The starting design was an antibody Fv that sat across a helical patch and the neighbouring loops of UPF0223 protein SERP0684 from Staphylococcus epidermidis. Nothing here was measured: the structures were predicted, and every outcome was inferred from them.

Target: MEYQYPLDLDWTNDEMMKVIHFFNKIENYYEASVKGDEVLNAYKNFKHIVPGKADEKQIFKEFENKSGYNSYKVVQEIKKNPNQTLFSKDFD

Starting Fv: VH: QVQLQESGPGLVKPSETLSLTCTVSGFDVLILAKHWVRQAPGKGLEWLGVIYGPGDTYYNTPFTSRLTISVDTSKNQFSLKLSSVTAADTAVYYCARTFRGYFDHWGQGTLVTVSS VL: EIVLTQSPDFQSVTPKEKVTITCRASQSVDKRLHWYQQKPDQSPKLLIKHASTLESGIPSRFSGSGSGTDFTLTINSLEAEDAATYYCQQSVTYPYTFGQGTKLEIK

Here is the predicted structure of the unmutated complex.
């Protein structure tokens, strides 16, 4: 089990930390549970760094290919339930 | 091969800070959920907290004011600091990691005794 | 905080017999429940993940079942090496919690 955060070397340290923080909330959805408002706030900061839909899709796919964590589905579920605590119901 | 190994002093005086380091190999310490768990002699397992990446942390409620977990990427290590210790903090301390919520690798554990 | 209550606390068992250990959660943990074996002076060892998935390298005599609040670990034909303390652990929310443990000894 090894994965990496999908980072761009052109980002500043602060930008890299915000991208990592977003993926930490995605990880938290699979590791335990996560509050909807916390994910949305992290996603908002992520979108300031990665505003284009095409770039977002590529970054989400890179993370999913190695981790198995589906950032798109997590964000969509959170948007439907922004005031709830949510967790993955995936089973091995 | 994935390995985690705890190190630090085995004896700490009351009111001082307990400080432990987990050296990891076989994976980058920056990734995955990394945890500290302890076990008082003859007792059950107690989850202390977790760190994601360089700074996202969650601590068990009794420890929120005393516990700090941090990562040192240059040494591939993560650390525990527990301040203001008492005899009740005497335990075997484990570092461990999870994937999808289950602990797949544990350190060997290190006994820390809090005594004068 | 989700409390996990195991039963029994202690059991003295005969080799080749079937052993059943239960774990009850104070609220639903879905299938986010995992089982560990711990032998004296050793770190815990993962047996079962997500209620029923056997970890790689664990003998098939171990199995798990359940969902929600009621879970069972089964050892179908106990072997002497299975003498240990067994813990359940939930990962549906922080703090992660463990059951109080079930100690199995050989008769």
């Amino acid at each position: 089990m090894e994965y990496q955060y999908p980072l761009d070397l052109d980002w500043t340290n602060d930008e890299m930390m915000k991208v990592i923080h977003f993926f930490n909330k995605i990880e938290n959805y699979y590791e335990a549970s996560v509050k909807g408002d916390e994910v949305l706030n992290a996603y908002k900061n992520f979108k300031h760094i990665v505003p284009g839909k095409a770039d977002e899709k590529q970054i989400f796919k890179e993370f999913e290919n190695k981790s198995g964590y589906n950032s798109y589905k997590v964000v969509q579920e959170i948007k439907k339930n922004p005031n709830q605590t949510l967790f993955s119901k995936d089973f091995d | 091969q994935v390995q985690l190994q705890e190190s630090g002093p085995g004896l700490v005086k009351p009111s001082e800070t307990l400080s432990l380091t987990c050296t990891v190999s076989g994976f980058d310490v920056l990734i995955l959920a990394k945890h500290w768990v302890r076990q008082a002699p003859g007792k059950g397992l107690e989850w202390l907290g977790v760190i994601y990446g360089p700074g996202d942390t969650y601590y068990n409620t009794p420890f929120t004011s005393r516990l700090t977990i941090s990562v040192d990427t240059s040494k591939n290590q993560f650390s525990l600091k527990l301040s203001s210790v008492t005899a009740a903090d005497t335990a075997v301390y484990y570092c461990a990691r999870t994937f999808r919520g289950y602990f797949d690798h544990w350190g060997q554990g290190t006994l820390v005794t809090v005594s004068s | 905080e989700i409390v996990l209550t195991q039963s029994p606390d202690f059991q003295s068992v005969t080799p080749k017999e079937k052993v059943t250990i239960t774990c009850r959660a104070s609220q639903s943990v879905d299938k986010r429940l995992h089982w560990y074996q711990q032998k004296p002076d050793q770190s815990p060892k993962l047996l079962i993940k997500h209620a029923s998935t056997l970890e790689s390298g664990i003998p098939s005599r171990f199995s798990g079942s359940g969902s929600g609040t009621d879970f069972t670990l089964t050892i179908n034909s106990l072997e002497a090496e299975d003498a240990a303390t067994y813990y359940c652990q939930q990962s549906v929310t922080y703090p992660y919690t463990f059951g109080q443990g079930t100690k199995l000894e050989i008769k």

H: and L: mark the heavy and light chains, each numbered sequentially rather than by an antibody scheme; unprefixed residues are the target's. Glu31 was the hub, hydrogen-bonded by H:Thr98, L:Tyr96 and the backbones of H:Arg100 and H:Gly101. CDR-H1 lay against the target's N-terminus, CDR-H2 followed the helix around Asn24, and CDR-L1 covered Phe87. This design served as the reference, which changed only when a mutant beat it.

H:D56N removed the charge from a CDR-H2 aspartate that hydrogen-bonded to His21 and leaned on Asn24. It was predicted to be harmless, with no gain. Asparagine kept the Asn24 contact but lost the His21 bond, suggesting that bond was dispensable.

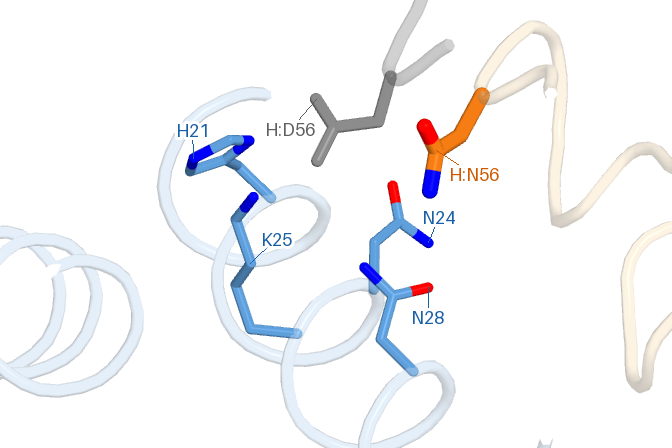
H:D56N near His21 and Asn24, with the old side chain gray, the new one orange and target residues blue. Only one of the repeated predictions is pictured each time, with dashes for its possible hydrogen bonds; the text goes by what most predictions agree on, which may be fewer bonds.

H:P54L + L:Y94K replaced a proline resting on Met17 and a tyrosine resting on Ala32. The pair was predicted to be probably harmful. Lysine kept Ala32 and bonded to Asn28, while leucine found no stable partner. Lost heavy-chain packing may have outweighed the new bond.

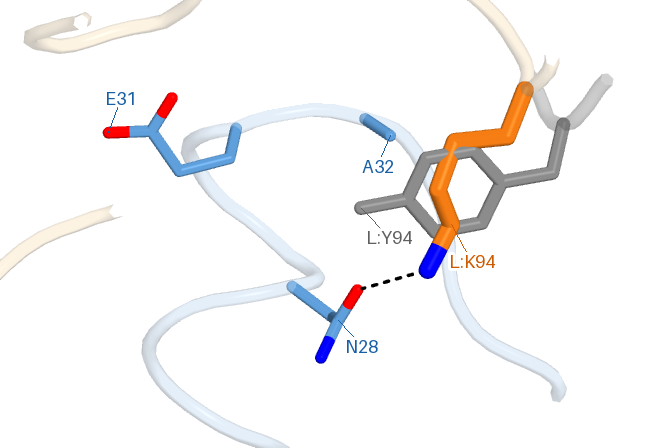
L:Y94K with Asn28, Glu31 and Ala32.

H:A33N put an amide where a CDR-H1 alanine touched Glu31. The prediction was neutral. Asparagine hydrogen-bonded to Glu31, but L:Thr93 lost its bond to Ser33, so the changes may have cancelled.

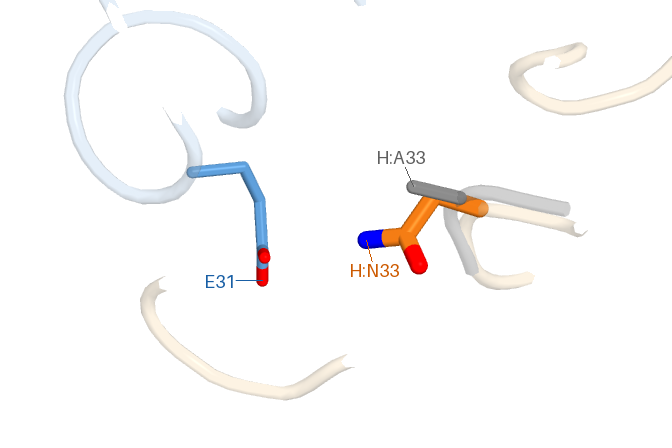
H:A33N beside Glu31.

L:R32W replaced the CDR-L1 arginine that lay on Phe87 and bonded to the backbones of Tyr29, Tyr30, Ala32 and Ser88. This was predicted to be very harmful. Tryptophan packed along Phe87 to Lys89 but kept only the Ser88 bond. An indole presumably could not match a guanidinium in serving several carbonyls at once.

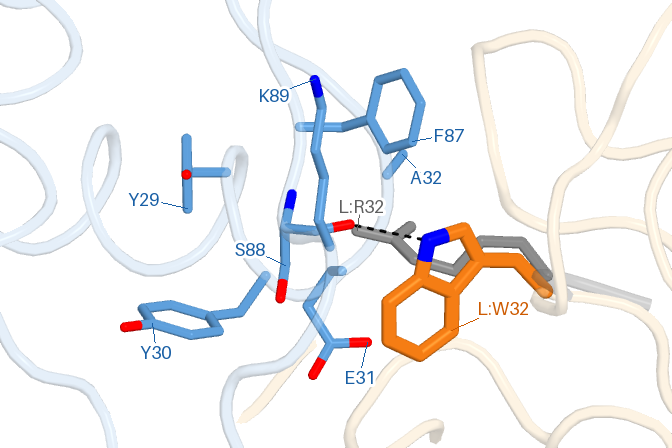
L:R32W among Tyr29, Tyr30, Ala32, Phe87 and Ser88.

L:Y96R exchanged the CDR-L3 tyrosine bonded to the Glu31 backbone for a cation. It came out as severely harmful in the prediction. No reliable pose emerged, so contacts could not explain why, but a nearby glutamate was evidently not enough to make arginine suitable.

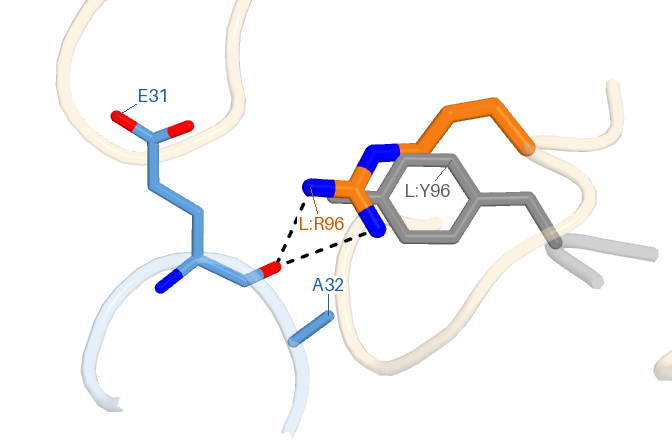
L:Y96R with Glu31 and Ala32.

H:A33N + H:T98H + L:T53K + L:V92S altered the alanine and threonine at Glu31, an unengaged CDR-L2 threonine, and a valine contacting Ser33 and Phe87. Together they were predicted to be very harmful. H:Asn33 bonded to Glu27 and Glu31, but histidine merely pressed against Glu31, and serine and lysine only grazed the target. Losing the H:Thr98 bond or the valine's contacts could have been responsible.

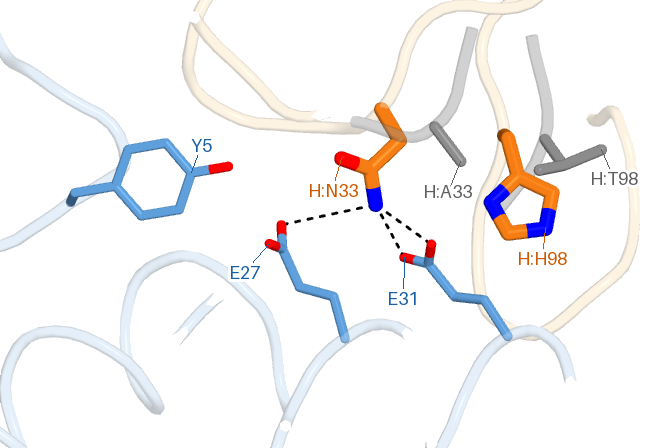
H:A33N + H:T98H with Tyr5, Glu27 and Glu31.

H:G101Y + L:T53R + L:S91K + L:T93L changed the glycine bonded to Glu31, the free CDR-L2 threonine, a serine brushing Glu31 and Ala32, and the threonine bonded to Ser33. The predicted effect was strongly harmful. Lysine formed a salt bridge with Glu31, but the glycine and threonine bonds vanished and the pose shifted, perhaps from crowding at the hub.

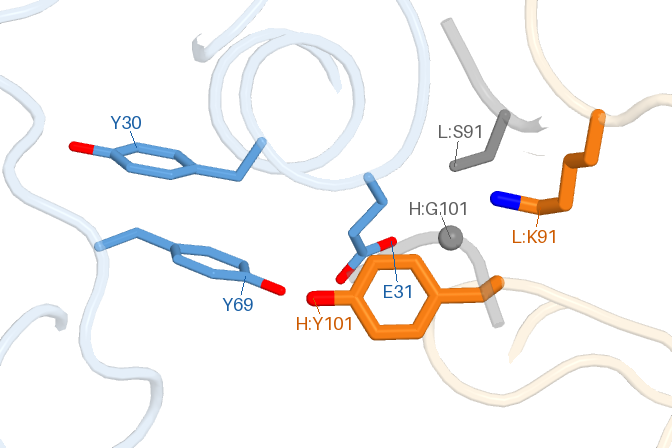
H:G101Y + L:S91K with Tyr30, Glu31 and Tyr69.

H:P54I + H:D56N revisited the CDR-H2 contacts with Met17, His21 and Asn24. This mutant was predicted to be harmless but no better. Isoleucine only skimmed Tyr3 and asparagine stayed on Asn24, so the proline's Met17 contact also looked expendable.

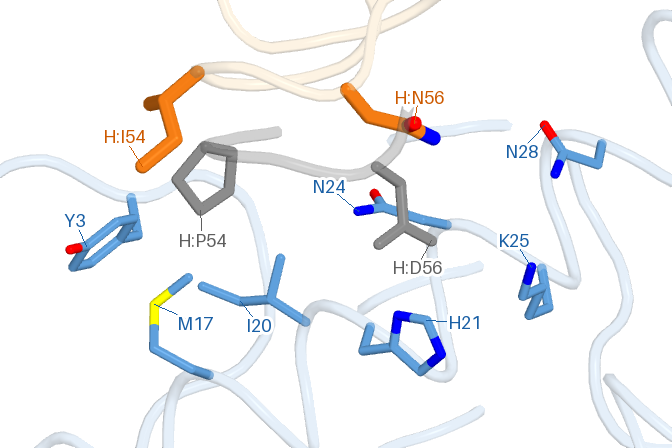
H:P54I + H:D56N with Tyr3, Met17, His21 and Asn24.

H:P54I + H:R100K + L:V92L + L:Y94Q replaced the CDR-H3 arginine contacting Glu31, Gly68 and Tyr69, along with residues on Met17, Phe87 and Ala32. Predicted binding hardly moved. Lysine kept the backbone bond to Glu31 and paired with Asp90, isoleucine met Ile20, leucine held Ser33 and Phe87, and glutamine bonded to Asn28. Preserved backbone bonds probably explained the tolerance.

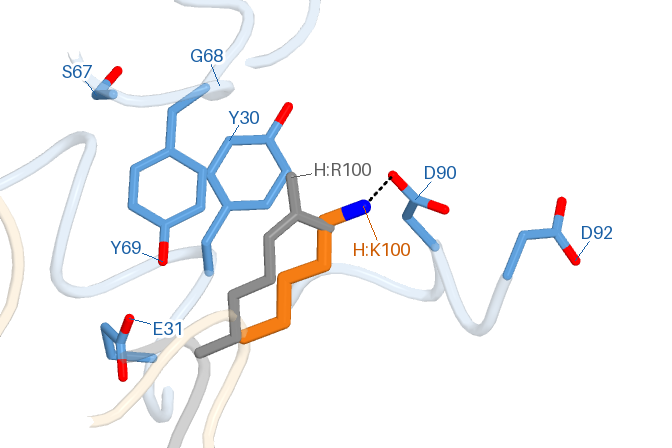
H:R100K with Glu31, Gly68, Tyr69 and Asp90.

H:G26R + H:I31F + H:A33H + L:T53K enlarged CDR-H1 residues beside Glu2, Tyr3 and Glu31, plus the free CDR-L2 threonine. The set was predicted to be highly harmful. Histidine bonded to Tyr3, Glu27 and Glu31, phenylalanine met Tyr5, and lysine reached Asp92, yet CDR-H2 lost contacts with Asn24 and Lys25. The extra bulk may have disturbed its seating.

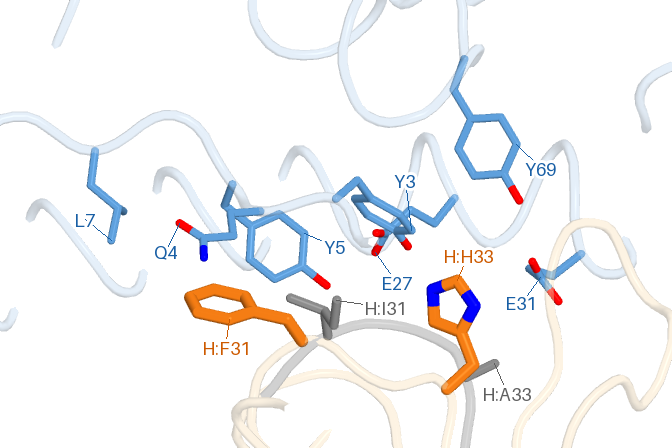
H:I31F + H:A33H with Tyr3, Tyr5, Glu27 and Glu31.

H:F99Y added a hydroxyl to the CDR-H3 ring lying against Met1 and Tyr69. Predicted to be helpful, it became the reference. Tyrosine retained that packing and hydrogen-bonded to the Ser67 backbone, apparently gaining a polar anchor without disturbing the fit.

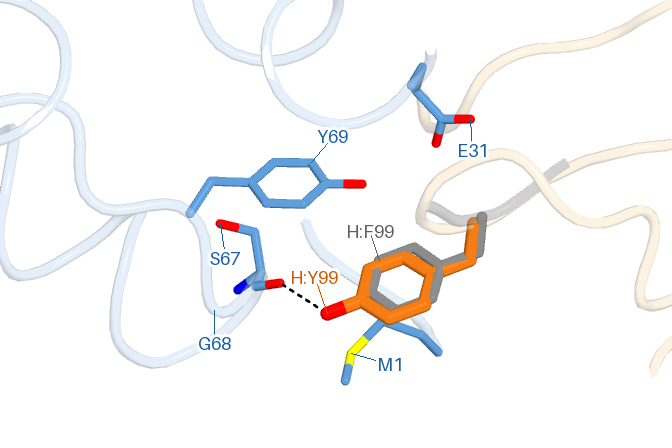
H:F99Y with Met1, Ser67 and Tyr69.

L:D30E + L:Y96F lengthened an aspartate touching Phe87, and now paired with Lys89, and removed the hydroxyl from the tyrosine bonded to Glu31. The pair was predicted to be harmless, without benefit. Glutamate kept the salt bridge and phenylalanine settled on Ala32, suggesting that the ring of L:Tyr96 mattered more than its hydrogen bond.

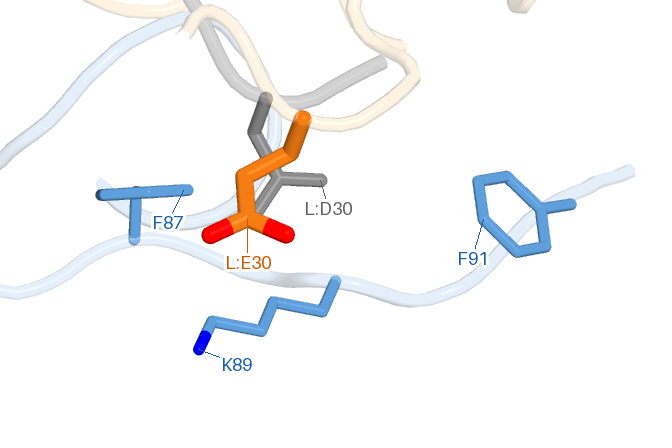
L:D30E with Phe87, Lys89 and Phe91.

L:D30E + L:V92L lengthened residues that both touched Phe87. This too was neutral in the prediction. Leucine held Ser33 and Phe87, while glutamate lost Lys89 and approached the like-charged Asp92. That salt bridge therefore seemed to contribute little.

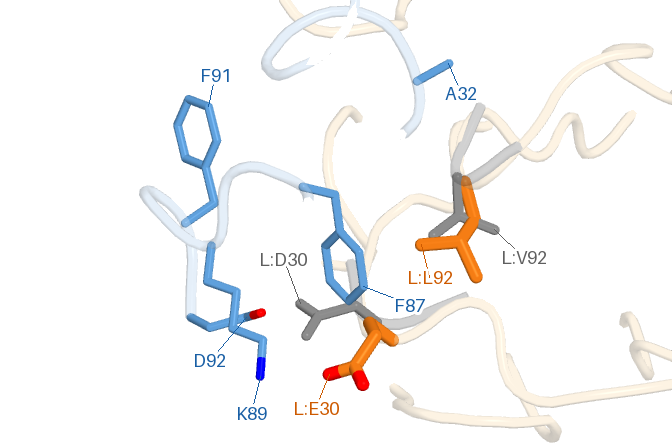
L:D30E + L:V92L with Phe87, Lys89 and Asp92.

H:Y52N + H:R97F replaced a CDR-H2 tyrosine spread over Asn24, Glu27, Asn28 and Glu31, and an arginine just reaching Met1. The result was predicted to be very harmful. Asparagine retained only the Asn28 bond, and phenylalanine made no lasting contact. Lost aromatic coverage of the helix was a plausible cause, though neither replacement was tested alone.

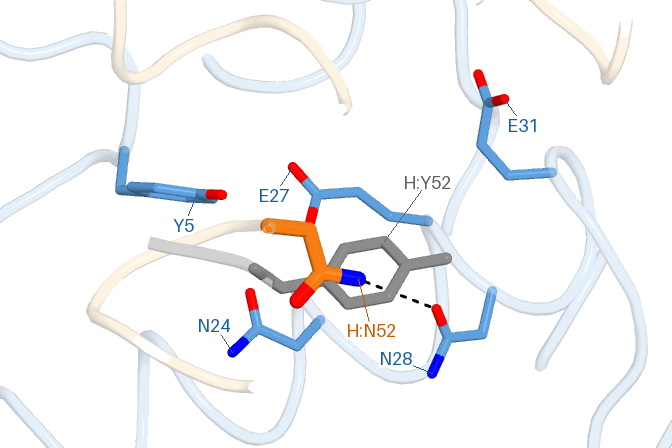
H:Y52N with Asn24, Glu27, Asn28 and Glu31.

H:D56N + L:K31M + L:V92Q + L:Y94N changed the aspartate at His21, Asn24 and Lys25, and light-chain residues on Phe91, Phe87 and Ala32. Modelling marked it as severely harmful. There was no dependable pose to interpret, although the earlier tolerance of H:D56N pointed toward the light chain.

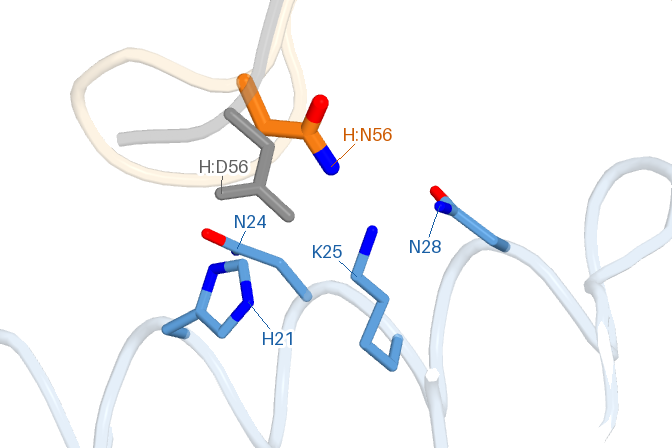
H:D56N with His21, Asn24, Lys25 and Asn28.

H:Y99F + L:Y94G removed the hydroxyl bonded to Ser67 and the side chain covering Ala32. It was predicted to be harmful. Phenylalanine still touched Met1 and Tyr69, but glycine scarcely reached Ala32, and H:Arg100 lost its bonds to Gly68 and Tyr69. Either replacement could have contributed.

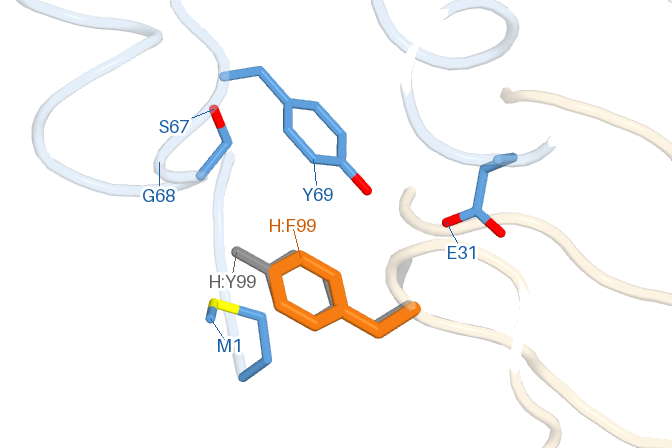
H:Y99F with Met1, Ser67, Gly68 and Tyr69.

H:L32G + H:Y99F removed a CDR-H1 side chain resting on Tyr3, along with that same hydroxyl. This pair was predicted to be helpful and became the reference. The glycine backbone bonded to Tyr5 and Glu27, phenylalanine touched Tyr3 and Tyr69, and H:Arg97 paired with Glu2. Glycine was now the only difference from the start, and it probably let the loop approach more closely.

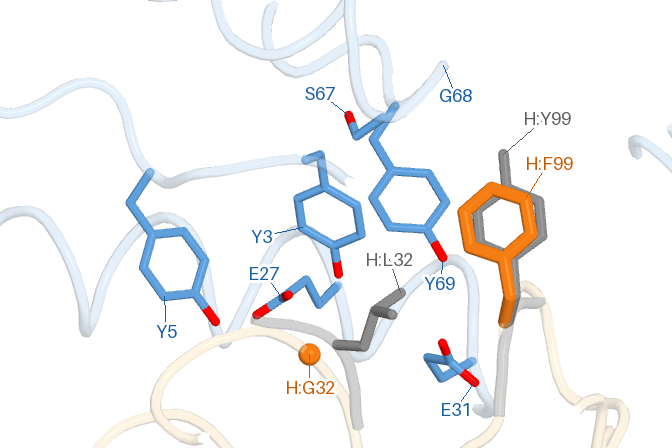
H:L32G + H:Y99F with Tyr3, Tyr5, Glu27 and Tyr69.

H:D56N + H:F99Y + L:D30E + L:Y96F changed the aspartate at His21 and Lys25, the ring on Tyr3 and Tyr69, the aspartate on Phe87, and the tyrosine at Glu31. The combination was predicted to be slightly helpful and was kept. Asparagine bonded to His21 and Asn24, tyrosine regained Ser67, glutamate paired with Lys89, and phenylalanine met Ala32. The Ser67 bond may have helped again, but no replacement was isolated here.

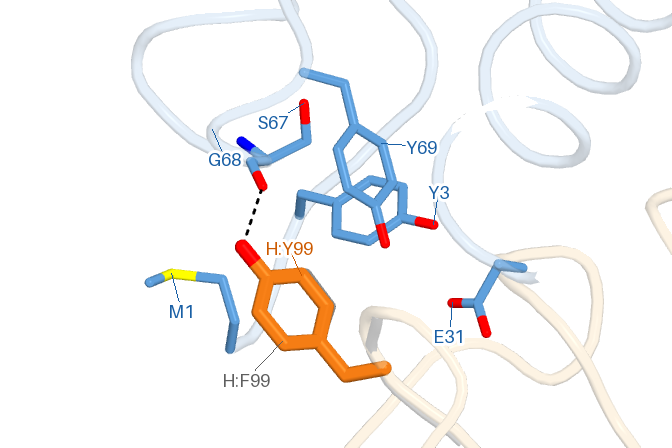
H:F99Y with Met1, Tyr3, Ser67 and Tyr69.

The best design overall thus carried H:L32G + H:D56N + H:F99Y + L:D30E + L:Y96F and was predicted to bind far better than the start.

Final Fv: VH: QVQLQESGPGLVKPSETLSLTCTVSGFDVLIGAKHWVRQAPGKGLEWLGVIYGPGNTYYNTPFTSRLTISVDTSKNQFSLKLSSVTAADTAVYYCARTYRGYFDHWGQGTLVTVSS VL: EIVLTQSPDFQSVTPKEKVTITCRASQSVEKRLHWYQQKPDQSPKLLIKHASTLESGIPSRFSGSGSGTDFTLTINSLEAEDAATYYCQQSVTYPFTFGQGTKLEIK

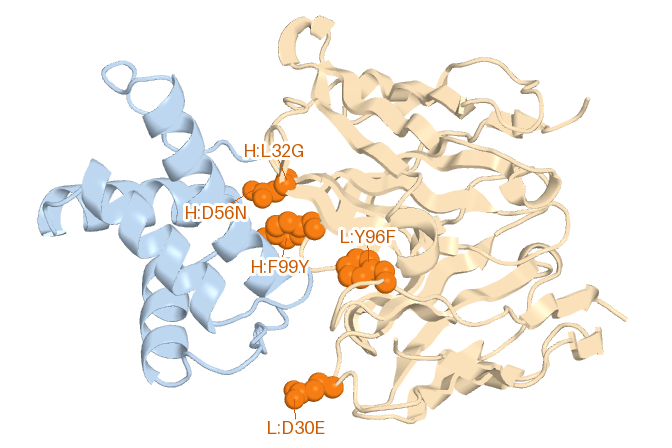
The final complex, with the target pale blue, the binder pale orange and side chains differing from the start as orange spheres.

For this target, the predictions favored surrounding Glu31 with neutral hydrogen-bond donors from H:Thr98 and the backbones of H:Arg100 and H:Gly101. They also favored L:Arg32 against the target's backbone, aromatic H:Tyr52 across the helix, H:Tyr99 reaching Ser67, and H:Gly32 offering its backbone to Tyr5 and Glu27. Either phenylalanine or tyrosine suited L:96, and valine or leucine suited L:92 beside Phe87, while H:56, H:100 and L:30 accepted conservative replacements.

The clearest things to avoid were tryptophan at L:32 and arginine at L:96. Combinations that added bulk around Glu31, removed the H:52 ring or made L:92 polar were also disfavored, even when they brought new hydrogen bonds or salt bridges.